# Shaping an antibody against FMN-dependent NADH:quinone oxidoreductase

A phenylalanine sits on a surface loop of our target, FMN-dependent NADH:quinone oxidoreductase from Pseudomonadota, offering its ring to an antibody Fv. Nothing here is measured at the bench: structures and outcomes alike are computed.

Target: MKNILFLQCSPHGETSLGTQVAREVIERLRDAYPGVSVVVRDLAAEPLAPIAGDYAMAITGSRAFDDPAFSCSETLIAELERCDFLLVGTPMHNFTVPAALKLWIDYVLRIGRTFAGTPEGKVGLLKDRPALVLVRSGGVCTGPFARQPDFLTPYLRHALATIGIADTDFHYLEGVAPDAGQLAAFRRSVAASRALRSFHGESV

Starting antibody: VH: EVQLVESGGGLVQPGGSLRLSCAASGFSVSDYAMHWVRQAPGKGLEWVGAIYLSVDYINYADSVKGRFTISADTSKNTAYLQMNSLRAEDTAVYYCARDLTDDGIPILGYWGQGTLVTVSS VL: DIQMTQSPSSLSASVGDRVTITCRASQVIHKGLAWYQQKPGKAPKLLIYAAFLLNSGVPSRFSGSGSGTDFTLTISSLQPEDFATYYCQQTYSLPVTFGQGTKVEIK

Computed backbone of the complex, before any changes:
Amino acid sequence: MKNILFLQCSPHGETSLGTQVAREVIERLRDAYPGVSVVVRDLAAEPLAPIAGDYAMAITGSRAFDDPAFSCSETLIAELERCDFLLVGTPMHNFTVPAALKLWIDYVLRIGRTFAGTPEGKVGLLKDRPALVLVRSGGVCTGPFARQPDFLTPYLRHALATIGIADTDFHYLEGVAPDAGQLAAFRRSVAASRALRSFHGESV
Amino acid sequence: EVQLVESGGGLVQPGGSLRLSCAASGFSVSDYAMHWVRQAPGKGLEWVGAIYLSVDYINYADSVKGRFTISADTSKNTAYLQMNSLRAEDTAVYYCARDLTDDGIPILGYWGQGTLVTVSS
Amino acid sequence: DIQMTQSPSSLSASVGDRVTITCRASQVIHKGLAWYQQKPGKAPKLLIYAAFLLNSGVPSRFSGSGSGTDFTLTISSLQPEDFATYYCQQTYSLPVTFGQGTKVEIK
């Protein structure tokens, strides 16, 4: 492992329990892989500019992919292309990804750059890599006591698969104020995640 | 079945004009970018320009800009290349081509048979 | 404008040979590359797009690779019907530009 990209999507930043556990994962990976580079993309603290008309015109036209309108998109795609491991710390907002993460997705999913159109559908152009997604949900959306549907995992899994990232692993911490037992169980779940085992052979 | 059939080629004097047609079948010309590509005898391929009606896009190679006009008639499902102020270096086989998909990426998936334009005095 | 340079300009090979043609872009085009085959007196035919995706109906002996500026078309076992000129094309920006072509001749 040489490069980690961490997408921090919580408007609460470092006070979010999801962000804190994501930082713990990063520190474990730094201990296991001295000299690993970590790029932090904080989508909440440093918001991306909204999709503008020039971007919309560029992406739907038969024009150039080197259009200046793609400058932000190219920066984000380059960060993703360089990483060996994608870590996402995100809340669930209104049953799915927050607006800030959706905007990142809108910039990164780019026809001809990260996926190709074919007569039969879309084909991803990026090399696959482990993606670990840590989700904070105020409501219960998983398991037998779920009170609301989960559209975050199906959506993000599909979006990442569209660009060629199929090795995705999702872990949820539910409740507005989870107790110490819930937090401990979440940490154990993340530590045993397929993404961490498949990359560095932890806990064989 | 996607088909493209060019017509209108022939012999023309320098400074003259000629209009090429590309009759399309199996799809609507309004839904895909349509390209003109030329090949001088014994030479390689040179892009001339494109039209993509659904996004109001028309563009030309610098070598023909101001002299050539690309248009399309959706009622006839036909693209056109109007060539004015013709020069000897415009002598080529002219192909029309359609993008592979409707995403505007210039992957020339379908080609016509070509029509020869000869500019000679 | 993005310049596309093919190598070699021509080659001769025997049936069954592995043939490799290269294409270099003057700037980064990522995977924005297509390959065409043109037989004498015929229109070009799309072989490969997005650097590595095989177009429908194209034999599996054709493959493409590369990303960035350097790209390769490979014919794993040359057949008599593969006698043709091959062109690369960048699909990254306008104007659309082609390589100068590589003529493949069967010995």

HC and LC mark the antibody's heavy- and light-chain residues, numbered sequentially along each chain; unmarked residues are the target's. Each variant is built on and compared with the baseline, the best design so far.

## 1. HC Leu100Gln + LC Tyr92Leu

This variant is predicted to fall far short of the baseline. HC Leu100 in CDR-H3 lies against Pro119, and LC Tyr92 in CDR-L3 against Phe65. The mutations make one contact polar and strip the ring from the other. Either could be costly, and no reliable bound structure emerges.

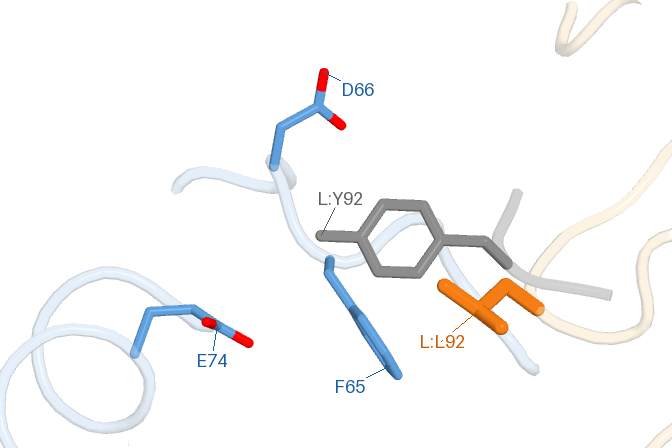
LC Tyr92Leu, with the old side chain gray, the new one orange, and target Phe65, Asp66 and Glu74 blue. These views use one predicted model apiece and draw its polar contacts as dashes; the text counts only contacts that most of the models share.

## 2. LC Phe52Asn + LC Ser93Lys

The modelled variant engages the target much less strongly. LC Phe52 in CDR-L2 covers Leu125, a hydrophobic contact that asparagine is poorly suited to replace. Lysine adds length and charge where LC Ser93 only grazes Ala64 and Phe65. The binding arrangement becomes uncertain, so either may be responsible.

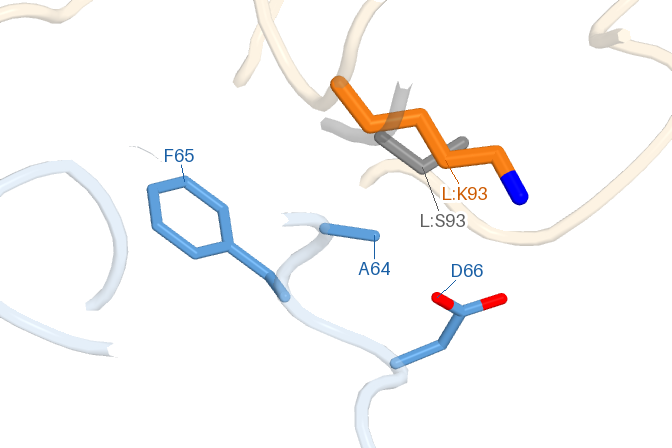
LC Ser93Lys beside Ala64, Phe65 and Asp66.

## 3. HC Tyr52Asn + HC Tyr57Phe

The short version: likely better binding. In CDR-H2, HC position 52 makes no lasting contact before or after, while HC Phe57 gives up the tyrosine's packing on Arg63. Elsewhere, HC Thr101 gains Pro119. The benefit may be indirect and cannot be assigned to either mutation. Both join the baseline.

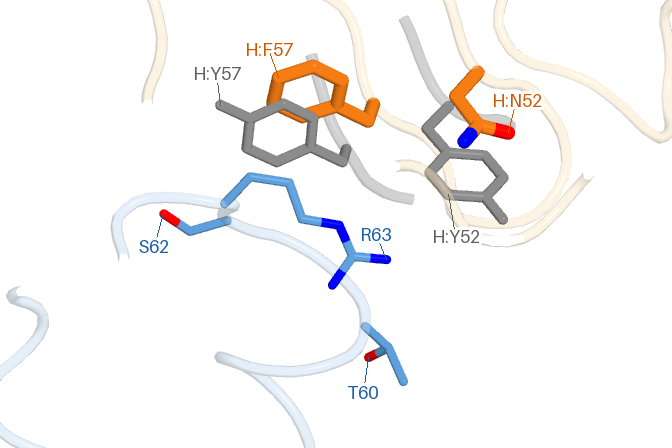
HC Tyr57Phe and HC Tyr52Asn near Thr60, Ser62 and Arg63.

## 4. LC His30Trp + LC Leu53Phe

Predicted binding is far weaker. LC His30 in CDR-L1 hydrogen-bonds to Arg113 and rests against it, while LC Leu53 in CDR-L2 meets Val123. Tryptophan lacks histidine's acceptor nitrogen, and both replacements are bulkier. A lost bond or crowding is plausible, but the model settles on no dependable complex.

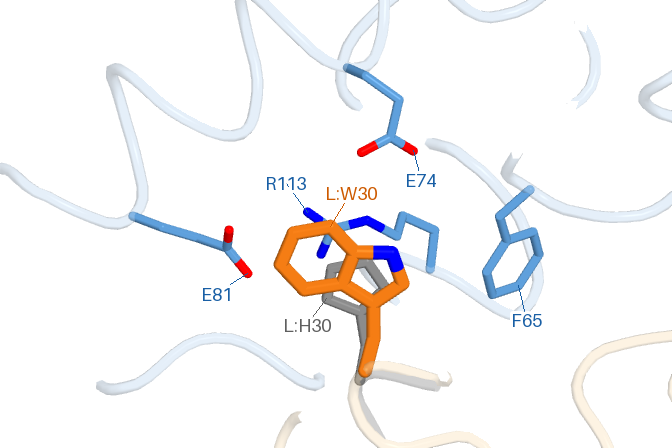
LC His30Trp with Phe65, Glu74, Glu81 and Arg113.

## 5. HC Gly104Pro + LC Tyr49Phe

The model finds this pair beneficial for binding. HC Gly104 in CDR-H3 makes a backbone hydrogen bond to Arg63; proline instead nestles against Thr60 and Gly61. Framework residue LC Phe49 keeps the Thr118 contact without the hydroxyl.

HC Ile105 also gains packing on Phe65 and Gly112, and HC Phe57 on Ser62. Proline may stiffen the loop in a fitting shape, although its effect is not isolated. Both mutations are carried forward.

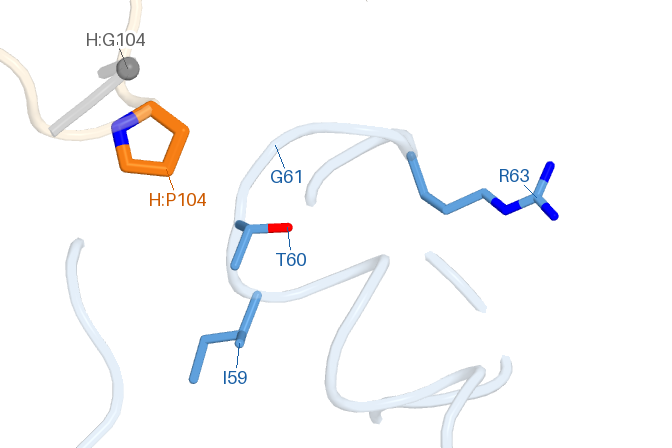
HC Gly104Pro beside Ile59, Thr60, Gly61 and Arg63.

## 6. HC Val55Ile + HC Ile107Val

This variant is expected to bind about as before. HC Val55 in CDR-H2 skims Thr60, and the longer isoleucine reaches Gly61. HC position 107 stays clear of the target. A hydrogen bond that LC His30 makes to Glu74 in the baseline disappears, apparently at little net cost. The baseline stays.

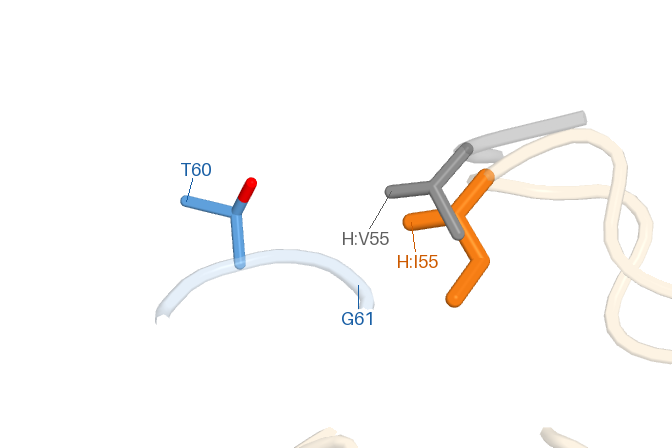
HC Val55Ile near Thr60 and Gly61.

## 7. HC Ile105Val + LC Lys31Asp

In the prediction, this pair badly underperforms the baseline. HC Ile105 spans Phe65, Ile111 and Gly112; valine, one carbon smaller, retains only Ile111. LC Lys31 in CDR-L1 lies along Leu125 and hydrogen-bonds to its backbone, whereas aspartate hardly reaches it. Lost reach on both chains is the likely problem. The LC His30 bond to Glu74 also goes.

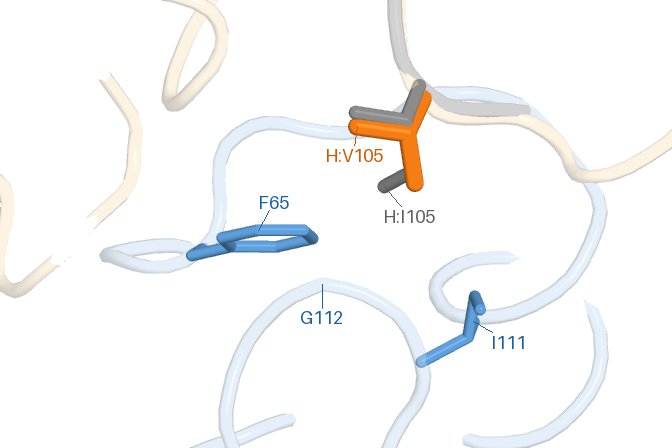
HC Ile105Val with Phe65, Ile111 and Gly112.

## 8. LC Leu53Phe + LC Leu94Met

The computed complex holds together much less strongly. LC Phe53 adds Leu125 to its Val123 contact. In CDR-L3, LC Met94 leans on Arg63, where leucine only brushed Ala64. HC Asp99 gains a salt bridge to Arg63, while LC His30 loses Glu74.

These contacts do not explain the drop. LC Leu53Phe also appears in variant 4, making it suspect, though it is never tested alone.

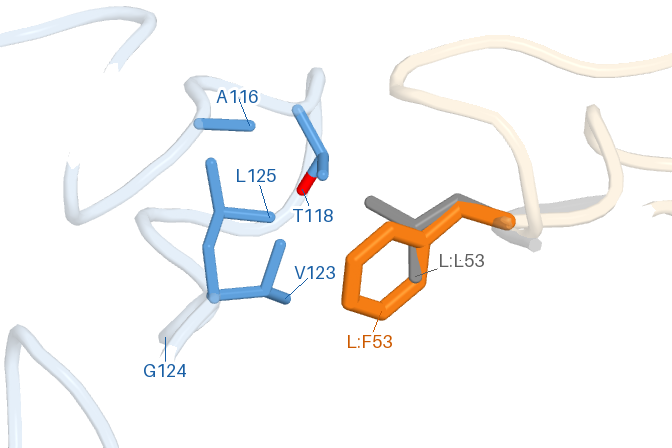
LC Leu53Phe among Ala116, Thr118, Val123, Gly124 and Leu125.

## 9. HC Thr101Asn + HC Asp103Ile

In brief: probably much worse binding. In CDR-H3, HC Thr101 fits against Thr118 and Pro119, and HC Asp103 against Ile111. Asparagine lacks threonine's methyl group. Isoleucine looks a natural partner for Ile111, but aspartate may help shape the loop. Without a trustworthy structure, both ideas remain guesses.

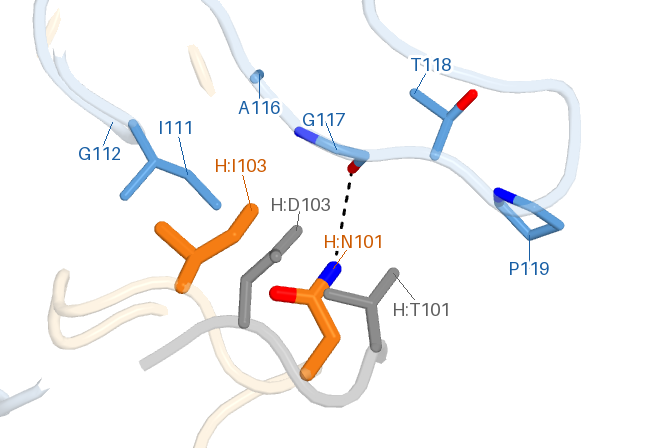
HC Asp103Ile and HC Thr101Asn near Ile111, Gly117, Thr118 and Pro119.

## 10. HC Asp103Glu + LC Ser93Asn

Modelled binding is weaker. HC Glu103 keeps the charge and the Ile111 contact. LC Asn93 turns serine's glancing contacts into packing on Ala64 and a hydrogen bond to the Phe65 backbone, while LC His30 again loses Glu74. The contacts give no clear cause, and the new hydrogen bond brings no net gain.

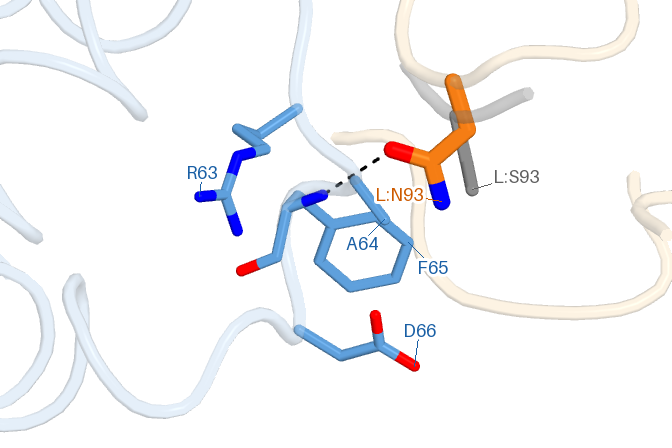
LC Ser93Asn beside Arg63, Ala64, Phe65 and Asp66.

## 11. HC Ser28Thr + LC Leu94Arg

These mutations are predicted to help binding. HC position 28 in CDR-H1 remains off the interface. LC Arg94 replaces leucine's faint touch on Ala64 with a hydrogen bond to the Gly61 backbone, although HC Phe57 loses Ser62. A long donor reaching a backbone carbonyl is the likelier explanation, but it is not tested separately. Both enter the baseline.

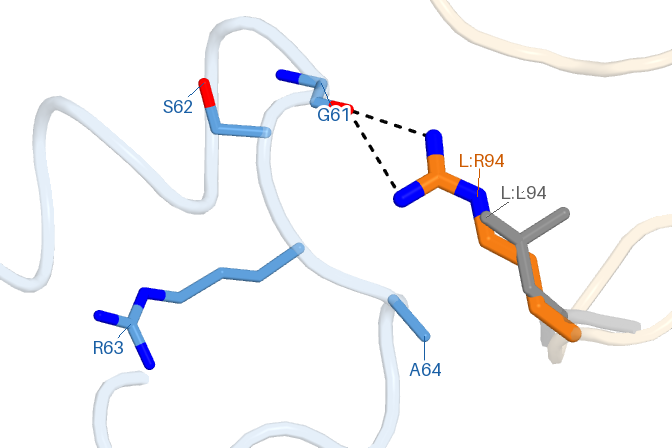
LC Leu94Arg with Gly61, Ser62, Arg63 and Ala64.

## 12. HC Thr101Ile + LC Leu53Asn

This antibody is expected to bind far less avidly, and its placement on the target is unresolved. Isoleucine enlarges HC Thr101 and removes its hydroxyl beside Thr118 and Pro119. Asparagine puts a polar group where LC Leu53 meets the nonpolar Val123. Either mismatch could suffice.

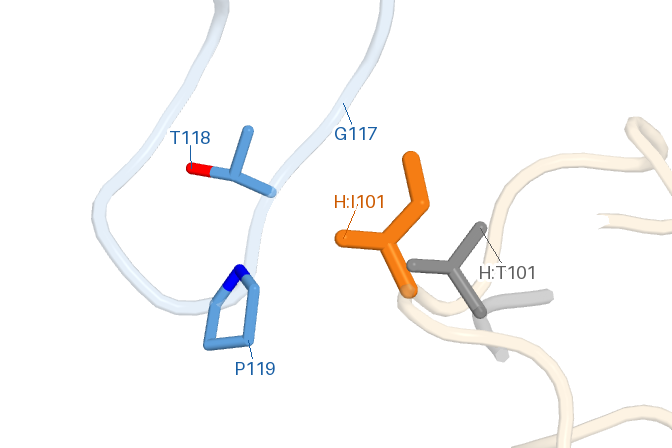
HC Thr101Ile near Gly117, Thr118 and Pro119.

## 13. HC Leu100Ser + HC Asp103Glu

The baseline is predicted to outperform this variant by a wide margin, and no convincing complex forms. Serine offers little to replace HC Leu100 on Pro119, while glutamate lengthens the side chain facing Ile111. The drop exceeds that of variant 10, which shares HC Asp103Glu, hinting that the leucine matters.

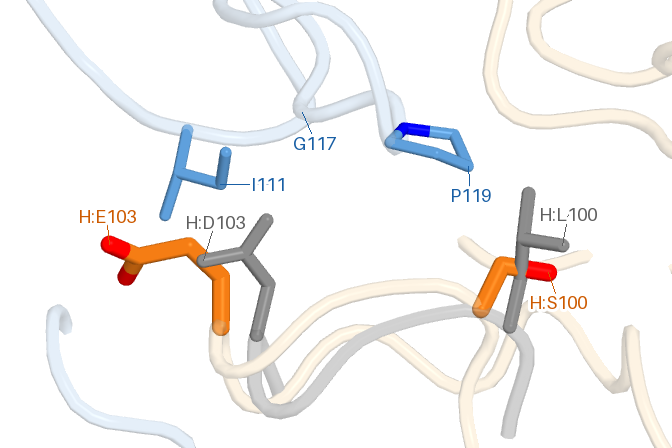
HC Asp103Glu and HC Leu100Ser with Ile111, Gly117 and Pro119.

## 14. HC Val55Ser + HC Thr101Ser

The modelled variant grips the target much more weakly. HC Ser55 skims Thr60 and Ser62 just as valine does. HC Ser101, however, loses both Thr118 and Pro119 and only grazes Gly117. Since serine keeps the hydroxyl, threonine's methyl group probably supports that packing.

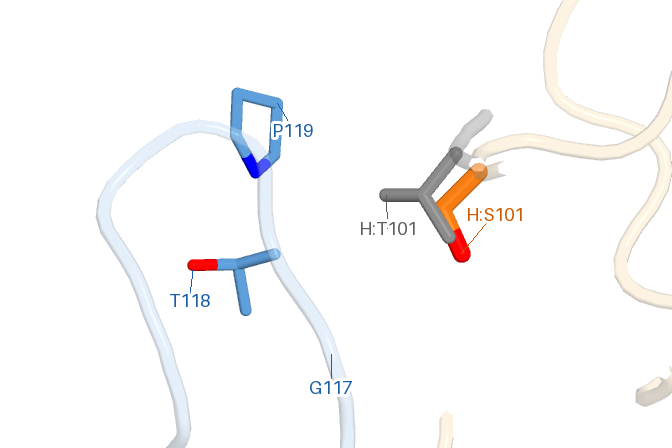
HC Thr101Ser beside Gly117, Thr118 and Pro119.

## 15. HC Asp103Leu + HC Pro104Leu

Here the forecast is much poorer binding. HC Leu103 keeps Ile111 and adds Gly117, while HC Leu104 keeps Thr60 but loses Gly61. Removing both the aspartate and proline's constraint may unsettle CDR-H3 more than the added hydrophobic surface repays.

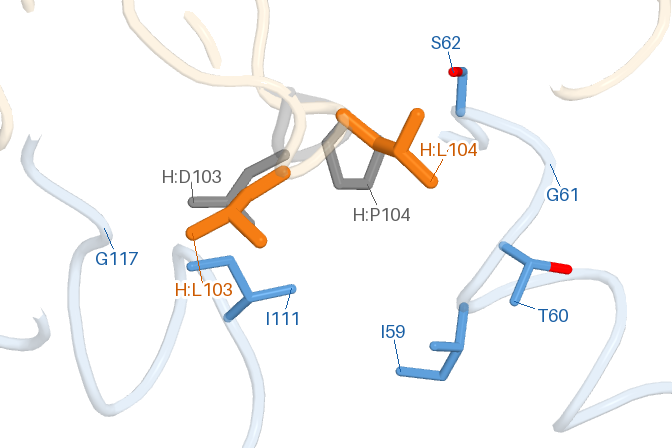
HC Pro104Leu and HC Asp103Leu near Thr60, Gly61, Ile111 and Gly117.

## The resulting antibody

Variant 11 is the best overall, with a confidently modelled interface and predicted binding far better than the start. It carries HC Ser28Thr + HC Tyr52Asn + HC Tyr57Phe + HC Gly104Pro + LC Tyr49Phe + LC Leu94Arg.

Final antibody: VH: EVQLVESGGGLVQPGGSLRLSCAASGFTVSDYAMHWVRQAPGKGLEWVGAINLSVDFINYADSVKGRFTISADTSKNTAYLQMNSLRAEDTAVYYCARDLTDDPIPILGYWGQGTLVTVSS VL: DIQMTQSPSSLSASVGDRVTITCRASQVIHKGLAWYQQKPGKAPKLLIFAAFLLNSGVPSRFSGSGSGTDFTLTISSLQPEDFATYYCQQTYSRPVTFGQGTKVEIK

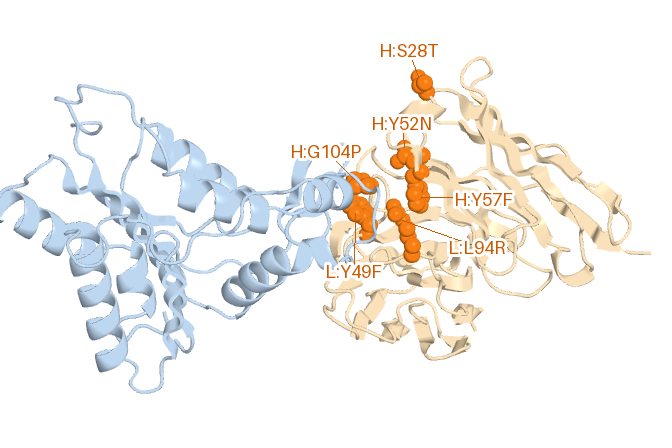
The whole final complex, with the target pale blue, the antibody pale orange, and side chains that differ from the start as orange spheres.

## What this target wants

Because mutations come in pairs, single-position preferences are inferences. The predictions favor a closely fitted CDR-H3: hydrophobic HC Leu100 on Pro119, small branched HC Thr101 on Thr118 and Pro119, and short acidic HC Asp103 beside Ile111. Rigid HC Pro104 suits Thr60 and Gly61, while HC Ile105 has the reach to span Phe65, Ile111 and Gly112.

On the light chain, they favor rings at LC Phe49, LC Phe52 and LC Tyr92, against Thr118, Leu125 and Phe65 respectively, with aliphatic LC Leu53 on Val123. Hydrogen bonds complete the fit: LC His30 to Arg113, LC Ser93 to Asp66, and the long donors LC Lys31 and LC Arg94 to the backbones of Leu125 and Gly61.

They argue against shrinking the hydrophobic contacts or making them polar, adding bulk at LC positions 30 and 53, and replacing HC Thr101 or HC Asp103, even conservatively. Extra contacts alone are no guide to better predicted binding.